# Editing an antibody Fv against an Actinomycetota cupin

The starting design is an antibody Fv modelled against a strand-rich face of a cupin from Actinomycetota. All structures and binding outcomes here are computed, not measured. Residues are numbered sequentially along each chain.

Target: MAGVEARSFDTPDETRTPDKTKIDVVRMGTTSAARFAFEPGWKWSECIKPVAGTESCQSRHVGVAESGRMHIVHEDGTEQEIGPGQAYVIEPGHDAWVVGDEGFVGFEFESRAAEEYAKDGHVREALERRRNLAWIPA

Starting design: VH: EVQLQESGAELVRPGTSVKMSCKAAGYTFTDYAIGWVKQRPGHGLEWIGDIYPGHDYINYNEKFKGKATLTADTSSSTAYMQLSSLTSEDSALYYCARIDYTNGKYKAYWGQGTLVTVSA VL: DIVMTQSPASLSASVGETVTITCRASENVGNKLTWYQQKQGKSPQLLVYNAANLAEGVPSRFSGSGSGTQFSLKINSLQPEDFGSYYCQHFYGKPRTFGTGTKLEIK

The two are predicted to dock like this:
């Protein structure tokens, strides 16, 4: 694996299009990233739930919002709206919707959401546990 | 310019229901939540719940489940709260508030309140 | 439920004095705490959001501080228009409970 690898989301390895959703996935060795684009009117429990088959989104999301507004509600009772320039972590057990007439665009890294939102359900065992550090002092 | 016009005072009997309204103006109704708060003399402020017009989502305080029902009509930019099976404990001033969550904030614009009096 | 306890419950102070009102949460609420002022016969008005940020139009003599379980609202150089009731509220989770309230009387 090269010491530097960069990929464009305009030439993705995969594109997935659940209802009101476009996900462009790039892979860089064992690392993946995805661009999520959600149209106005998008709500996870309406657009993704039929494909995901769970009562709430069970994916952990780590990313940054580029544009639009997304309101997130979590089963633990917390909630927050995210918008441009915000980094975010969204733990499993949530619902979400786009607010307003502008679509939402976010970039996520090492997220399994792209796989769980995908129609074809192509299975990856791919996320190896991080190698265990076994340090032996001199 | 943000305005919340709440419906007028209500004098009602125990065991009945009452439905109050909160008409929003000066902003896009579906962009913000509407919260409801109860105030009784000597009991402070109690959060009843939040409704997210156009997004099919409502938070209730468990204390008010079965007592309060929140609805919204996006075509008229109006939120509603219905209180059922009224008792004297429901006599209070009820506020609606527009809640702004943008960028991790919590900012509220409050209406003037609707006084509900439950009297035999 | 997260219980929000304010102290003192009531407070008398003279114009020009500095006062501090406290709010304690029974659980960690981070910085998701809001302060309101309610003048006699009026609806609550936002003073401070996210523990320390002044709302638009609020005089700089008001300041908020704290995080986690301990929060304070400080009013420097009290003015006659500052009397009324003060409430804290958290947004950490559900239910979004209010503090017990502090009545500020000017005398």
């Amino acid at each position: 694996m090269a010491g530097v690898e960069a990929r464009s989301f305009d030439t993705p390895d995969e594109t997935r299009t659940p209802d009101k959703t476009k996900i462009d996935v790039v892979r860089m060795g064992t690392t993946s990233a995805a661009r999520f684009a959600f149209e106005p009117g998008w709500k996870w429990s309406e657009c993704i739930k039929p494909v995901a088959g769970t009562e709430s989104c069970q994916s952990r999301h780590v990313g940054v919002a580029e544009s639009g507004r997304m309101h997130i509600v979590h089963e633990d009772g917390t909630e927050q709206e995210i918008g441009p320039g915000q980094a975010y972590v969204i733990e499993p057990g949530h619902d979400a919707w786009v607010v307003g007439d502008e679509g939402f665009v976010g970039f996520e890294f090492e997220s399994r959401a792209a796989e769980e939102y995908a129609k074809d359900g192509h299975v990856r065992e791919a996320l190896e546990r991080r190698r265990n550090l076994a340090w032996i002092p001199a | 310019e943000v305005q919340l016009q709440e419906s007028g005072a209500e004098l009602v009997r125990p065991g009945t229901s009452v439905k109050m309204s909160c008409k929003a103006a000066g902003y896009t109704f579906t962009d913000y939540a509407i919260g409801w708060v109860k105030q009784r003399p000597g009991h402070g402020l109690e959060w009843i719940g939040d409704i997210y017009p156009g997004h099919d989502y409502i938070n209730y305080n468990e204390k008010f489940k079965g007592k309060a029902t929140l609805t919204a009509d996006t075509s008229s930019s109006t939120a509603y709260m219905q209180l059922s099976s009224l008792t004297s404990e429901d006599s209070a001033l009820y506020y609606c508030a527009r809640i702004d969550y943008t960028n991790g904030k919590y900012k509220a614009y409050w209406g003037q309140g609707t006084l509900v009096t439950v009297s035999a | 439920d997260i219980v929000m306890t304010q102290s003192p419950a009531s407070l008398s102070a003279s114009v020009g004095e500095t006062v501090t009102i406290t709010c304690r949460a029974s659980e960690n609420v981070g910085n998701k705490l809001t302060w309101y002022q309610q003048k006699q016969g009026k609806s609550p008005q936002l003073l401070v959001y996210n523990a320390a940020n002044l709302a638009e139009g609020v005089p700089s003599r008001f300041s908020g501080s704290g995080s986690g379980t301990q929060f304070s609202l400080k009013i420097n150089s009290l003015q006659p228009e500052d009397f009324g009731s003060y409430y804290c509220q958290h947004f950490y989770g559900k239910p979004r409970t209010f503090g017990t309230g502090t009545k500020l009387e000017i005398k």

Heavy-chain Tyr52 rests on target His71 and Trp97, Tyr57 on target Val73 and Trp97, and His55 on Trp97. Target Glu79 hydrogen-bonds to heavy-chain Tyr52, touches heavy-chain Tyr101, pairs with light-chain Arg96 and lies near the like charge of heavy-chain Asp50. Heavy-chain Asp31 forms a salt bridge with target Arg69 and lies against target Val99.

Each mutant is compared with its parent, the best design up to that point.

## 1. Heavy-chain D31G + D50N

D31G + D50N likely makes a far poorer binder, with no reliable pose predicted. Glycine cannot reproduce heavy-chain Asp31's salt bridge to target Arg69. Neutralizing heavy-chain Asp50 could ease repulsion with target Glu79, but no net benefit appears.

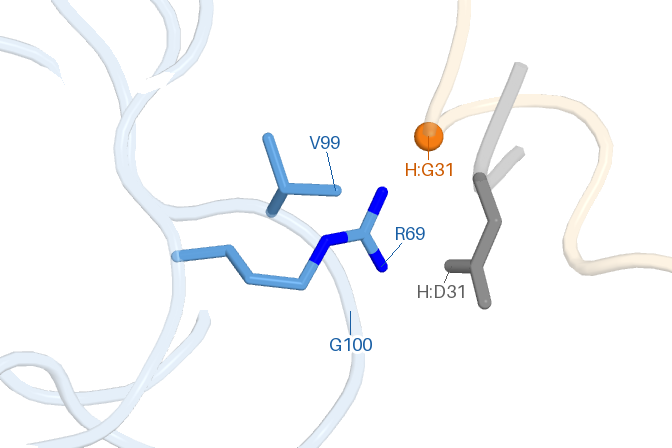
Heavy-chain D31G near target Arg69, Val99 and Gly100, with the old side chain gray, the new orange and the target blue. These views use one predicted model apiece and draw its polar contacts as dashes; the description keeps to bonds found in a majority of the models.

## 2. Heavy-chain Y52H + light-chain Y92N + K94G

For Y52H + Y92N + K94G, the predicted call is much worse, and docking becomes uncertain. Heavy-chain Tyr52 covers target His71 and Trp97, which a smaller ring may do less well. Light-chain Lys94 also gives up the side chain lying against target Gly77, while light-chain Tyr92 has little contact to lose.

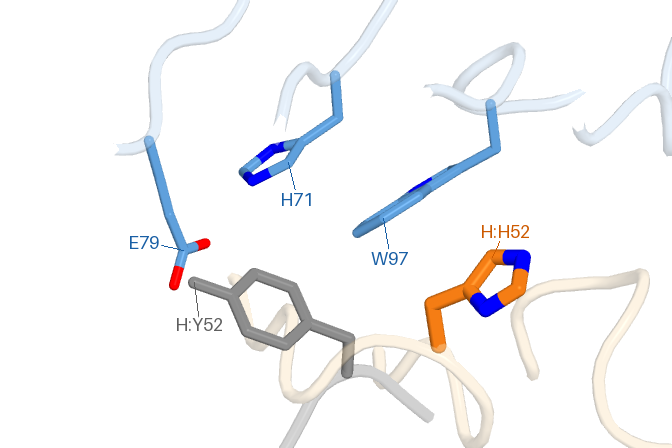
Heavy-chain Y52H with target His71, Glu79 and Trp97.

## 3. Heavy-chain A33S + T102P

The A33S + T102P mutant improves predicted binding and becomes the parent. Position 33 makes no lasting target contact, and 102 only grazes target Arg69 and Glu81, so the effect is probably indirect, perhaps through proline restricting CDR-H3. Heavy-chain Asp31 trades its salt bridge for a hydrogen bond to the target Gly100 backbone, and heavy-chain Tyr32 now bonds to Arg69. Heavy-chain Tyr52 loses its bond to target Glu79.

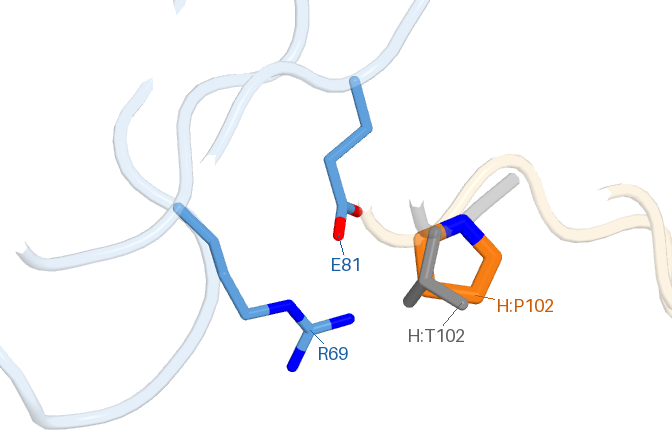
Heavy-chain T102P beside target Arg69 and Glu81.

## 4. Heavy-chain D31Y + Y101K

With D31Y + Y101K, predicted binding is sharply down and no dependable complex emerges. Tyrosine may be too bulky where heavy-chain Asp31 fits against target Val99 and Gly100. Lysine removes the heavy-chain Tyr101 ring resting on target Gln80. Either could be responsible.

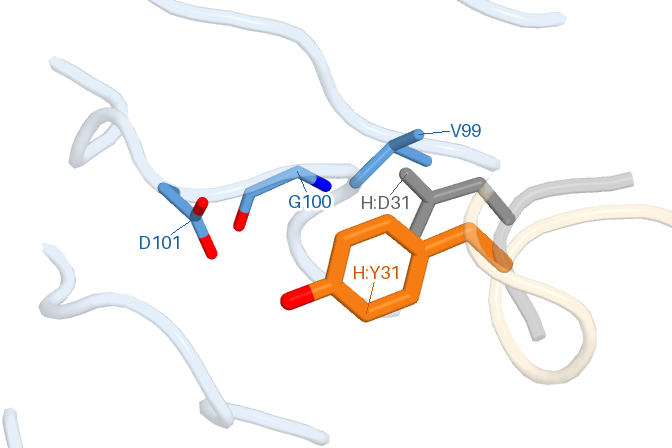
Heavy-chain D31Y, laid onto the parent's pose, with target Val99, Gly100 and Asp101.

## 5. Heavy-chain Y32E + D56Q + G104H

Y32E + D56Q + G104H severely undermines the modelled interaction, leaving the pose unresolved. Heavy-chain Tyr32 hydrogen-bonds to target Arg69, and glutamate, though complementary in charge, has a shorter reach. Heavy-chain Asp56 has no persistent partner here, while histidine at 104 adds bulk near target Gln86.

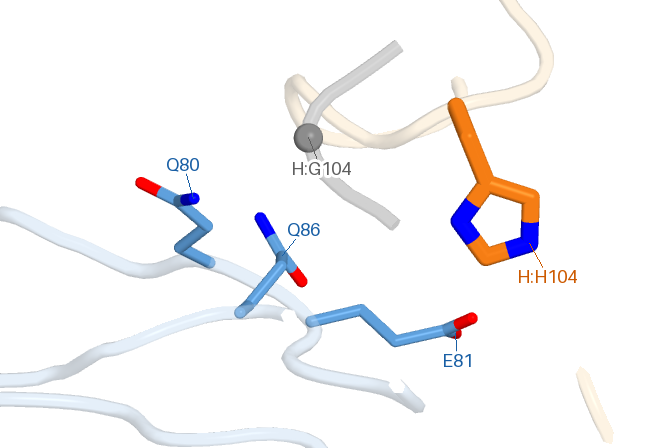
Heavy-chain G104H, placed on the parent's pose, near target Gln80, Glu81 and Gln86.

## 6. Heavy-chain Y57M + light-chain R96K

Y57M + R96K is predicted to bind less well than the parent, in a shifted pose. Heavy-chain Met57 keeps target Val73 but leaves Trp97 for His74, Glu75, His94 and Asp95. Heavy-chain Tyr52 also slips off target His71. Light-chain Lys96 gains a salt bridge to target Glu79 and a hydrogen bond to the Gly77 backbone, but these apparently do not compensate for the lost ring contacts.

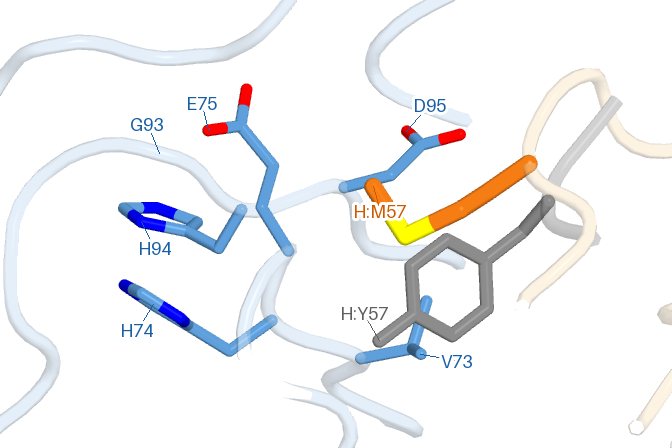
Heavy-chain Y57M, with the parent laid onto the new pose, among target Val73, His74, Glu75, His94 and Asp95.

## 7. Heavy-chain D31G + light-chain Y92F

The computed call on D31G + Y92F is far worse, with no credible placement. Light-chain Phe92 keeps the ring that meets target Thr78 and drops only a hydroxyl. Suspicion therefore falls on stripping heavy-chain Asp31 from beside target Val99 and Gly100, an edit shared with mutant 1.

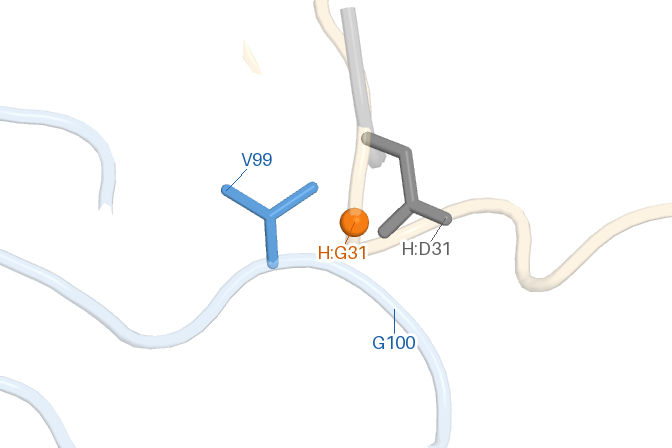
Heavy-chain D31G next to target Val99 and Gly100.

## 8. Heavy-chain Y57R + P102K

Y57R + P102K greatly reduces predicted binding, and the Fv finds no settled position. A flexible, charged arginine probably suits target Val73 and Trp97 less well than the ring of heavy-chain Tyr57. Heavy-chain Pro102 hardly meets the target, though replacing it may loosen the loop.

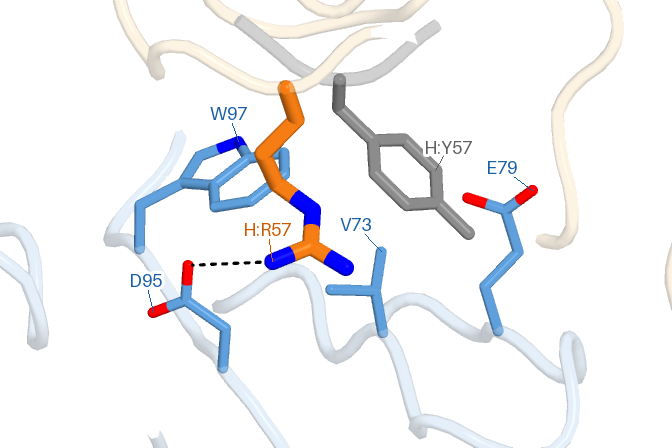
Heavy-chain Y57R with target Val73, Glu79, Asp95 and Trp97.

## 9. Heavy-chain Y52L + N103T

Under Y52L + N103T, expected binding falls steeply and the pose is indeterminate. Leucine is hydrophobic but lacks the flat face heavy-chain Tyr52 presents to target His71 and Trp97. Heavy-chain Asn103 only skims the target from Glu81 to Gln86, making it the less likely cause.

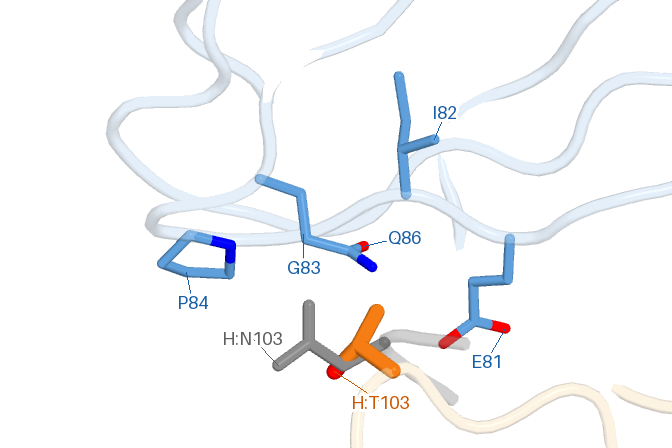
Heavy-chain N103T near target Glu81, Gly83, Pro84 and Gln86.

## 10. Heavy-chain Y57H + K105R

Y57H + K105R reinforces the modelled interaction, and both edits carry forward. Heavy-chain His57 keeps a ring on target Val73 and Trp97 and adds a hydrogen bond to target Glu79. Heavy-chain Asn59 also bonds to Glu79, while light-chain Lys94 loses a salt bridge to it. Position 105 stays clear of the target, so histidine's combination of ring and donor is the likelier explanation, though it is not tested alone.

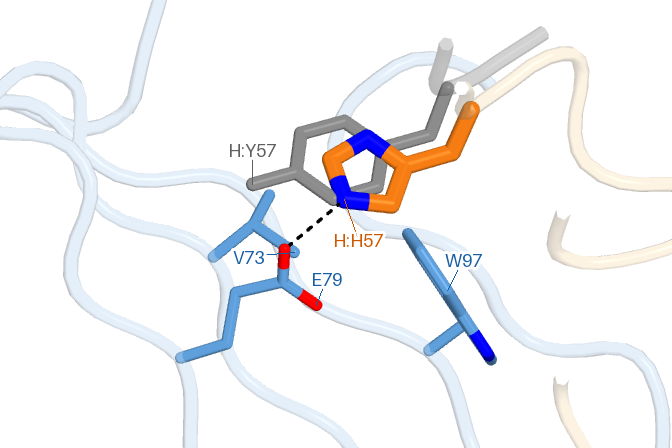
Heavy-chain Y57H against target Val73, Glu79 and Trp97.

## 11. Heavy-chain P102S + G104E + A108P

P102S + G104E + A108P yields a predicted better binder, which replaces the parent. Heavy-chain Ser102 brushes target Glu81, Glu104 brushes target Gln80 and Gln86, and Pro108 makes no regular contact. These slight contacts do not explain the gain. An adjusted CDR-H3 shape might: heavy-chain Asp100 no longer sits near the like charge of Glu81, and light-chain Arg96 regains its salt bridge to target Glu79, although heavy-chain Tyr101 loses a hydrogen bond there.

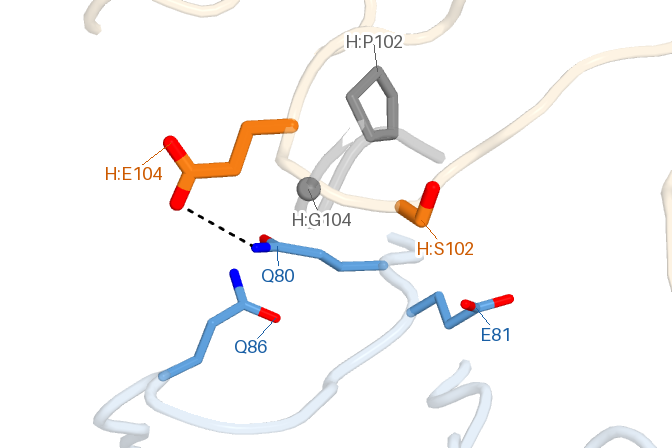
Heavy-chain P102S + G104E beside target Gln80, Glu81 and Gln86.

## 12. Heavy-chain D50A + Y52G + E104L

For D50A + Y52G + E104L, the prediction is much worse, without a trustworthy pose. Glycine removes heavy-chain Tyr52's entire side chain from target His71 and Trp97. That plausibly outweighs any relief from deleting heavy-chain Asp50's charge near target Glu79. Position 104 is peripheral.

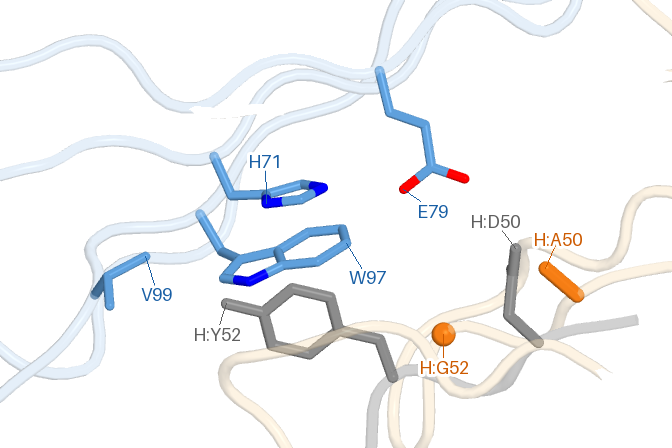
Heavy-chain Y52G + D50A with target His71, Glu79, Trp97 and Val99.

## 13. Heavy-chain N103G + E104G + light-chain Y92K

N103G + E104G + Y92K does essentially nothing to predicted binding, so the parent stays. Neither heavy-chain glycine holds the target, and light-chain Lys92 only grazes target Thr78. New hydrogen bonds from heavy-chain Tyr101, Arg105 and Tyr106 to target Glu81, Pro84 and Arg69, respectively, may offset the loss of light-chain Arg96's salt bridge.

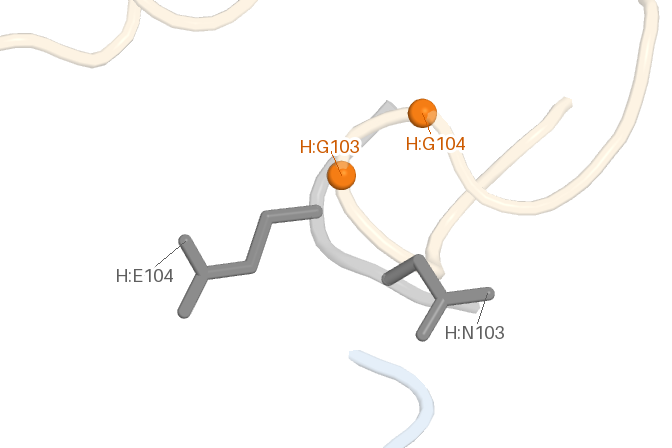
Heavy-chain E104G + N103G, with the parent laid onto the new pose and no target residue near enough to draw.

## 14. Heavy-chain Y32K + Y52L

With Y32K + Y52L, computed binding is far down and no convincing arrangement is found. Leucine again displaces the heavy-chain Tyr52 ring from target His71 and Trp97. Heavy-chain Tyr32 now makes only marginal contact with target Arg69, but lysine there could repel it.

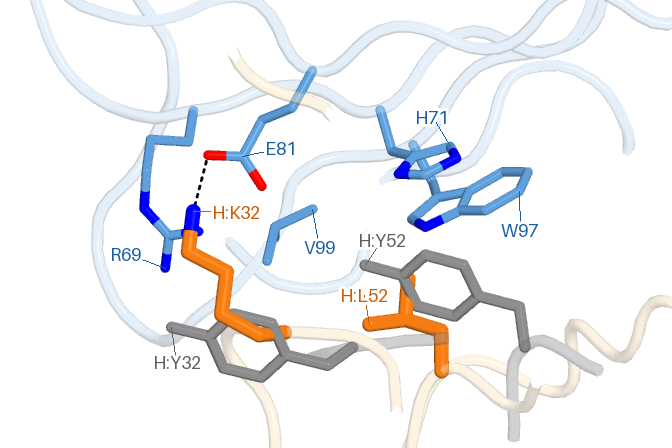
Heavy-chain Y52L + Y32K with target Arg69, His71, Glu81, Trp97 and Val99.

## 15. Heavy-chain Y52N + light-chain Y92S

Due to Y52N + Y92S, the predicted interaction is heavily weakened. Heavy-chain Asn52 still reaches target Trp97 but loses His71, and new backbone hydrogen bonds between heavy-chain Tyr101 and target Gln80 and Glu81 do not rescue it. Light-chain position 92 has little contact before or after and accepts lysine in mutant 13, which points to position 52.

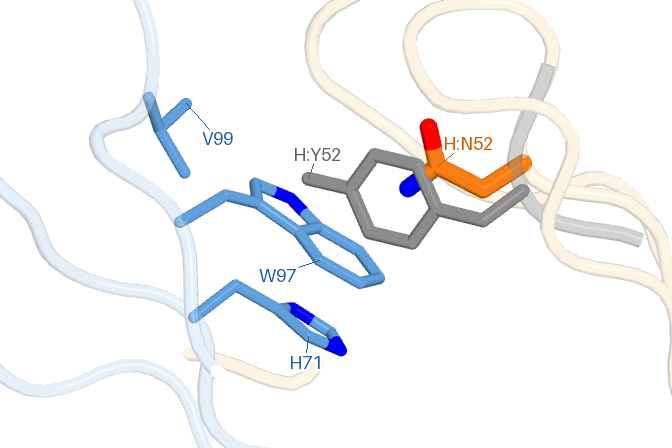
Heavy-chain Y52N with target His71, Trp97 and Val99.

## 16. Heavy-chain E104G + light-chain G30E

E104G + G30E is predicted to bind on par with the parent, which is retained. Heavy-chain Gly104 exchanges faint contacts with target Gln80 and Gln86 for a backbone hydrogen bond to target Glu81. Light-chain Glu30 stays off the target. As in mutant 13, glutamate at 104 appears dispensable.

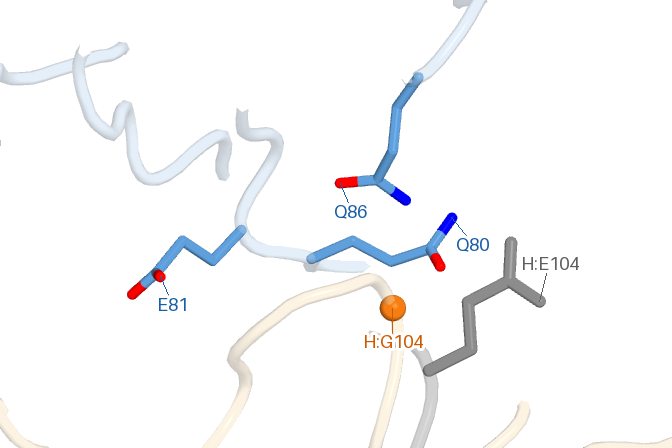
Heavy-chain E104G near target Gln80, Glu81 and Gln86.

## The resulting design and the target's preferences

The best design is mutant 11, which carries heavy-chain A33S + Y57H + T102S + G104E + K105R + A108P relative to the start. It has a confidently modelled interface and is predicted to bind far better than the starting Fv.

Final design: VH: EVQLQESGAELVRPGTSVKMSCKAAGYTFTDYSIGWVKQRPGHGLEWIGDIYPGHDHINYNEKFKGKATLTADTSSSTAYMQLSSLTSEDSALYYCARIDYSNERYKPYWGQGTLVTVSA VL: DIVMTQSPASLSASVGETVTITCRASENVGNKLTWYQQKQGKSPQLLVYNAANLAEGVPSRFSGSGSGTQFSLKINSLQPEDFGSYYCQHFYGKPRTFGTGTKLEIK

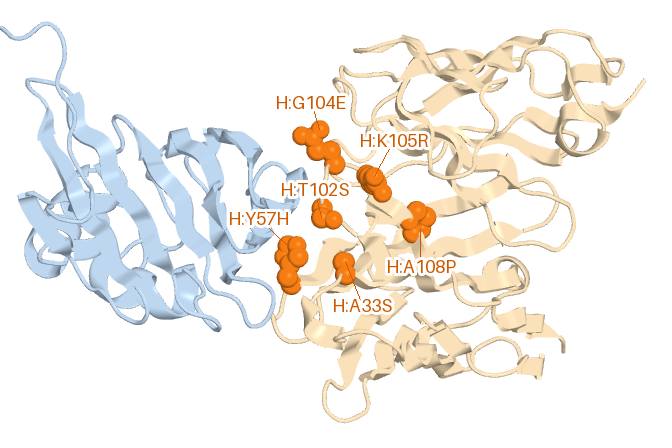
The final complex, target pale blue and binder pale orange, with side chains that differ from the start as orange spheres.

The predictions favor rings over target His71, Val73 and Trp97, supplied by heavy-chain Tyr52, His55, His57 and Tyr101. Position 52 appears to need tyrosine, since every mutant replacing it fares much worse, albeit always alongside other edits. Position 57 does best with histidine, which both packs and hydrogen-bonds, whereas methionine and arginine occur only in poorer mutants.

Target Glu79 is the polar hub, best served by donors and positive charge: heavy-chain His57 and Asn59, and light-chain Arg96. Heavy-chain Asp31 seems suited to the edge at target Val99 and Gly100. Heavy-chain positions 103 and 104 and light-chain positions 30 and 92 can tolerate change.

The models argue against shrinking or removing the central rings, placing glycine or tyrosine at heavy-chain 31, or charging heavy-chain 32. Removing heavy-chain Asp50's apparent repulsion with Glu79 shows no benefit in the combinations tried.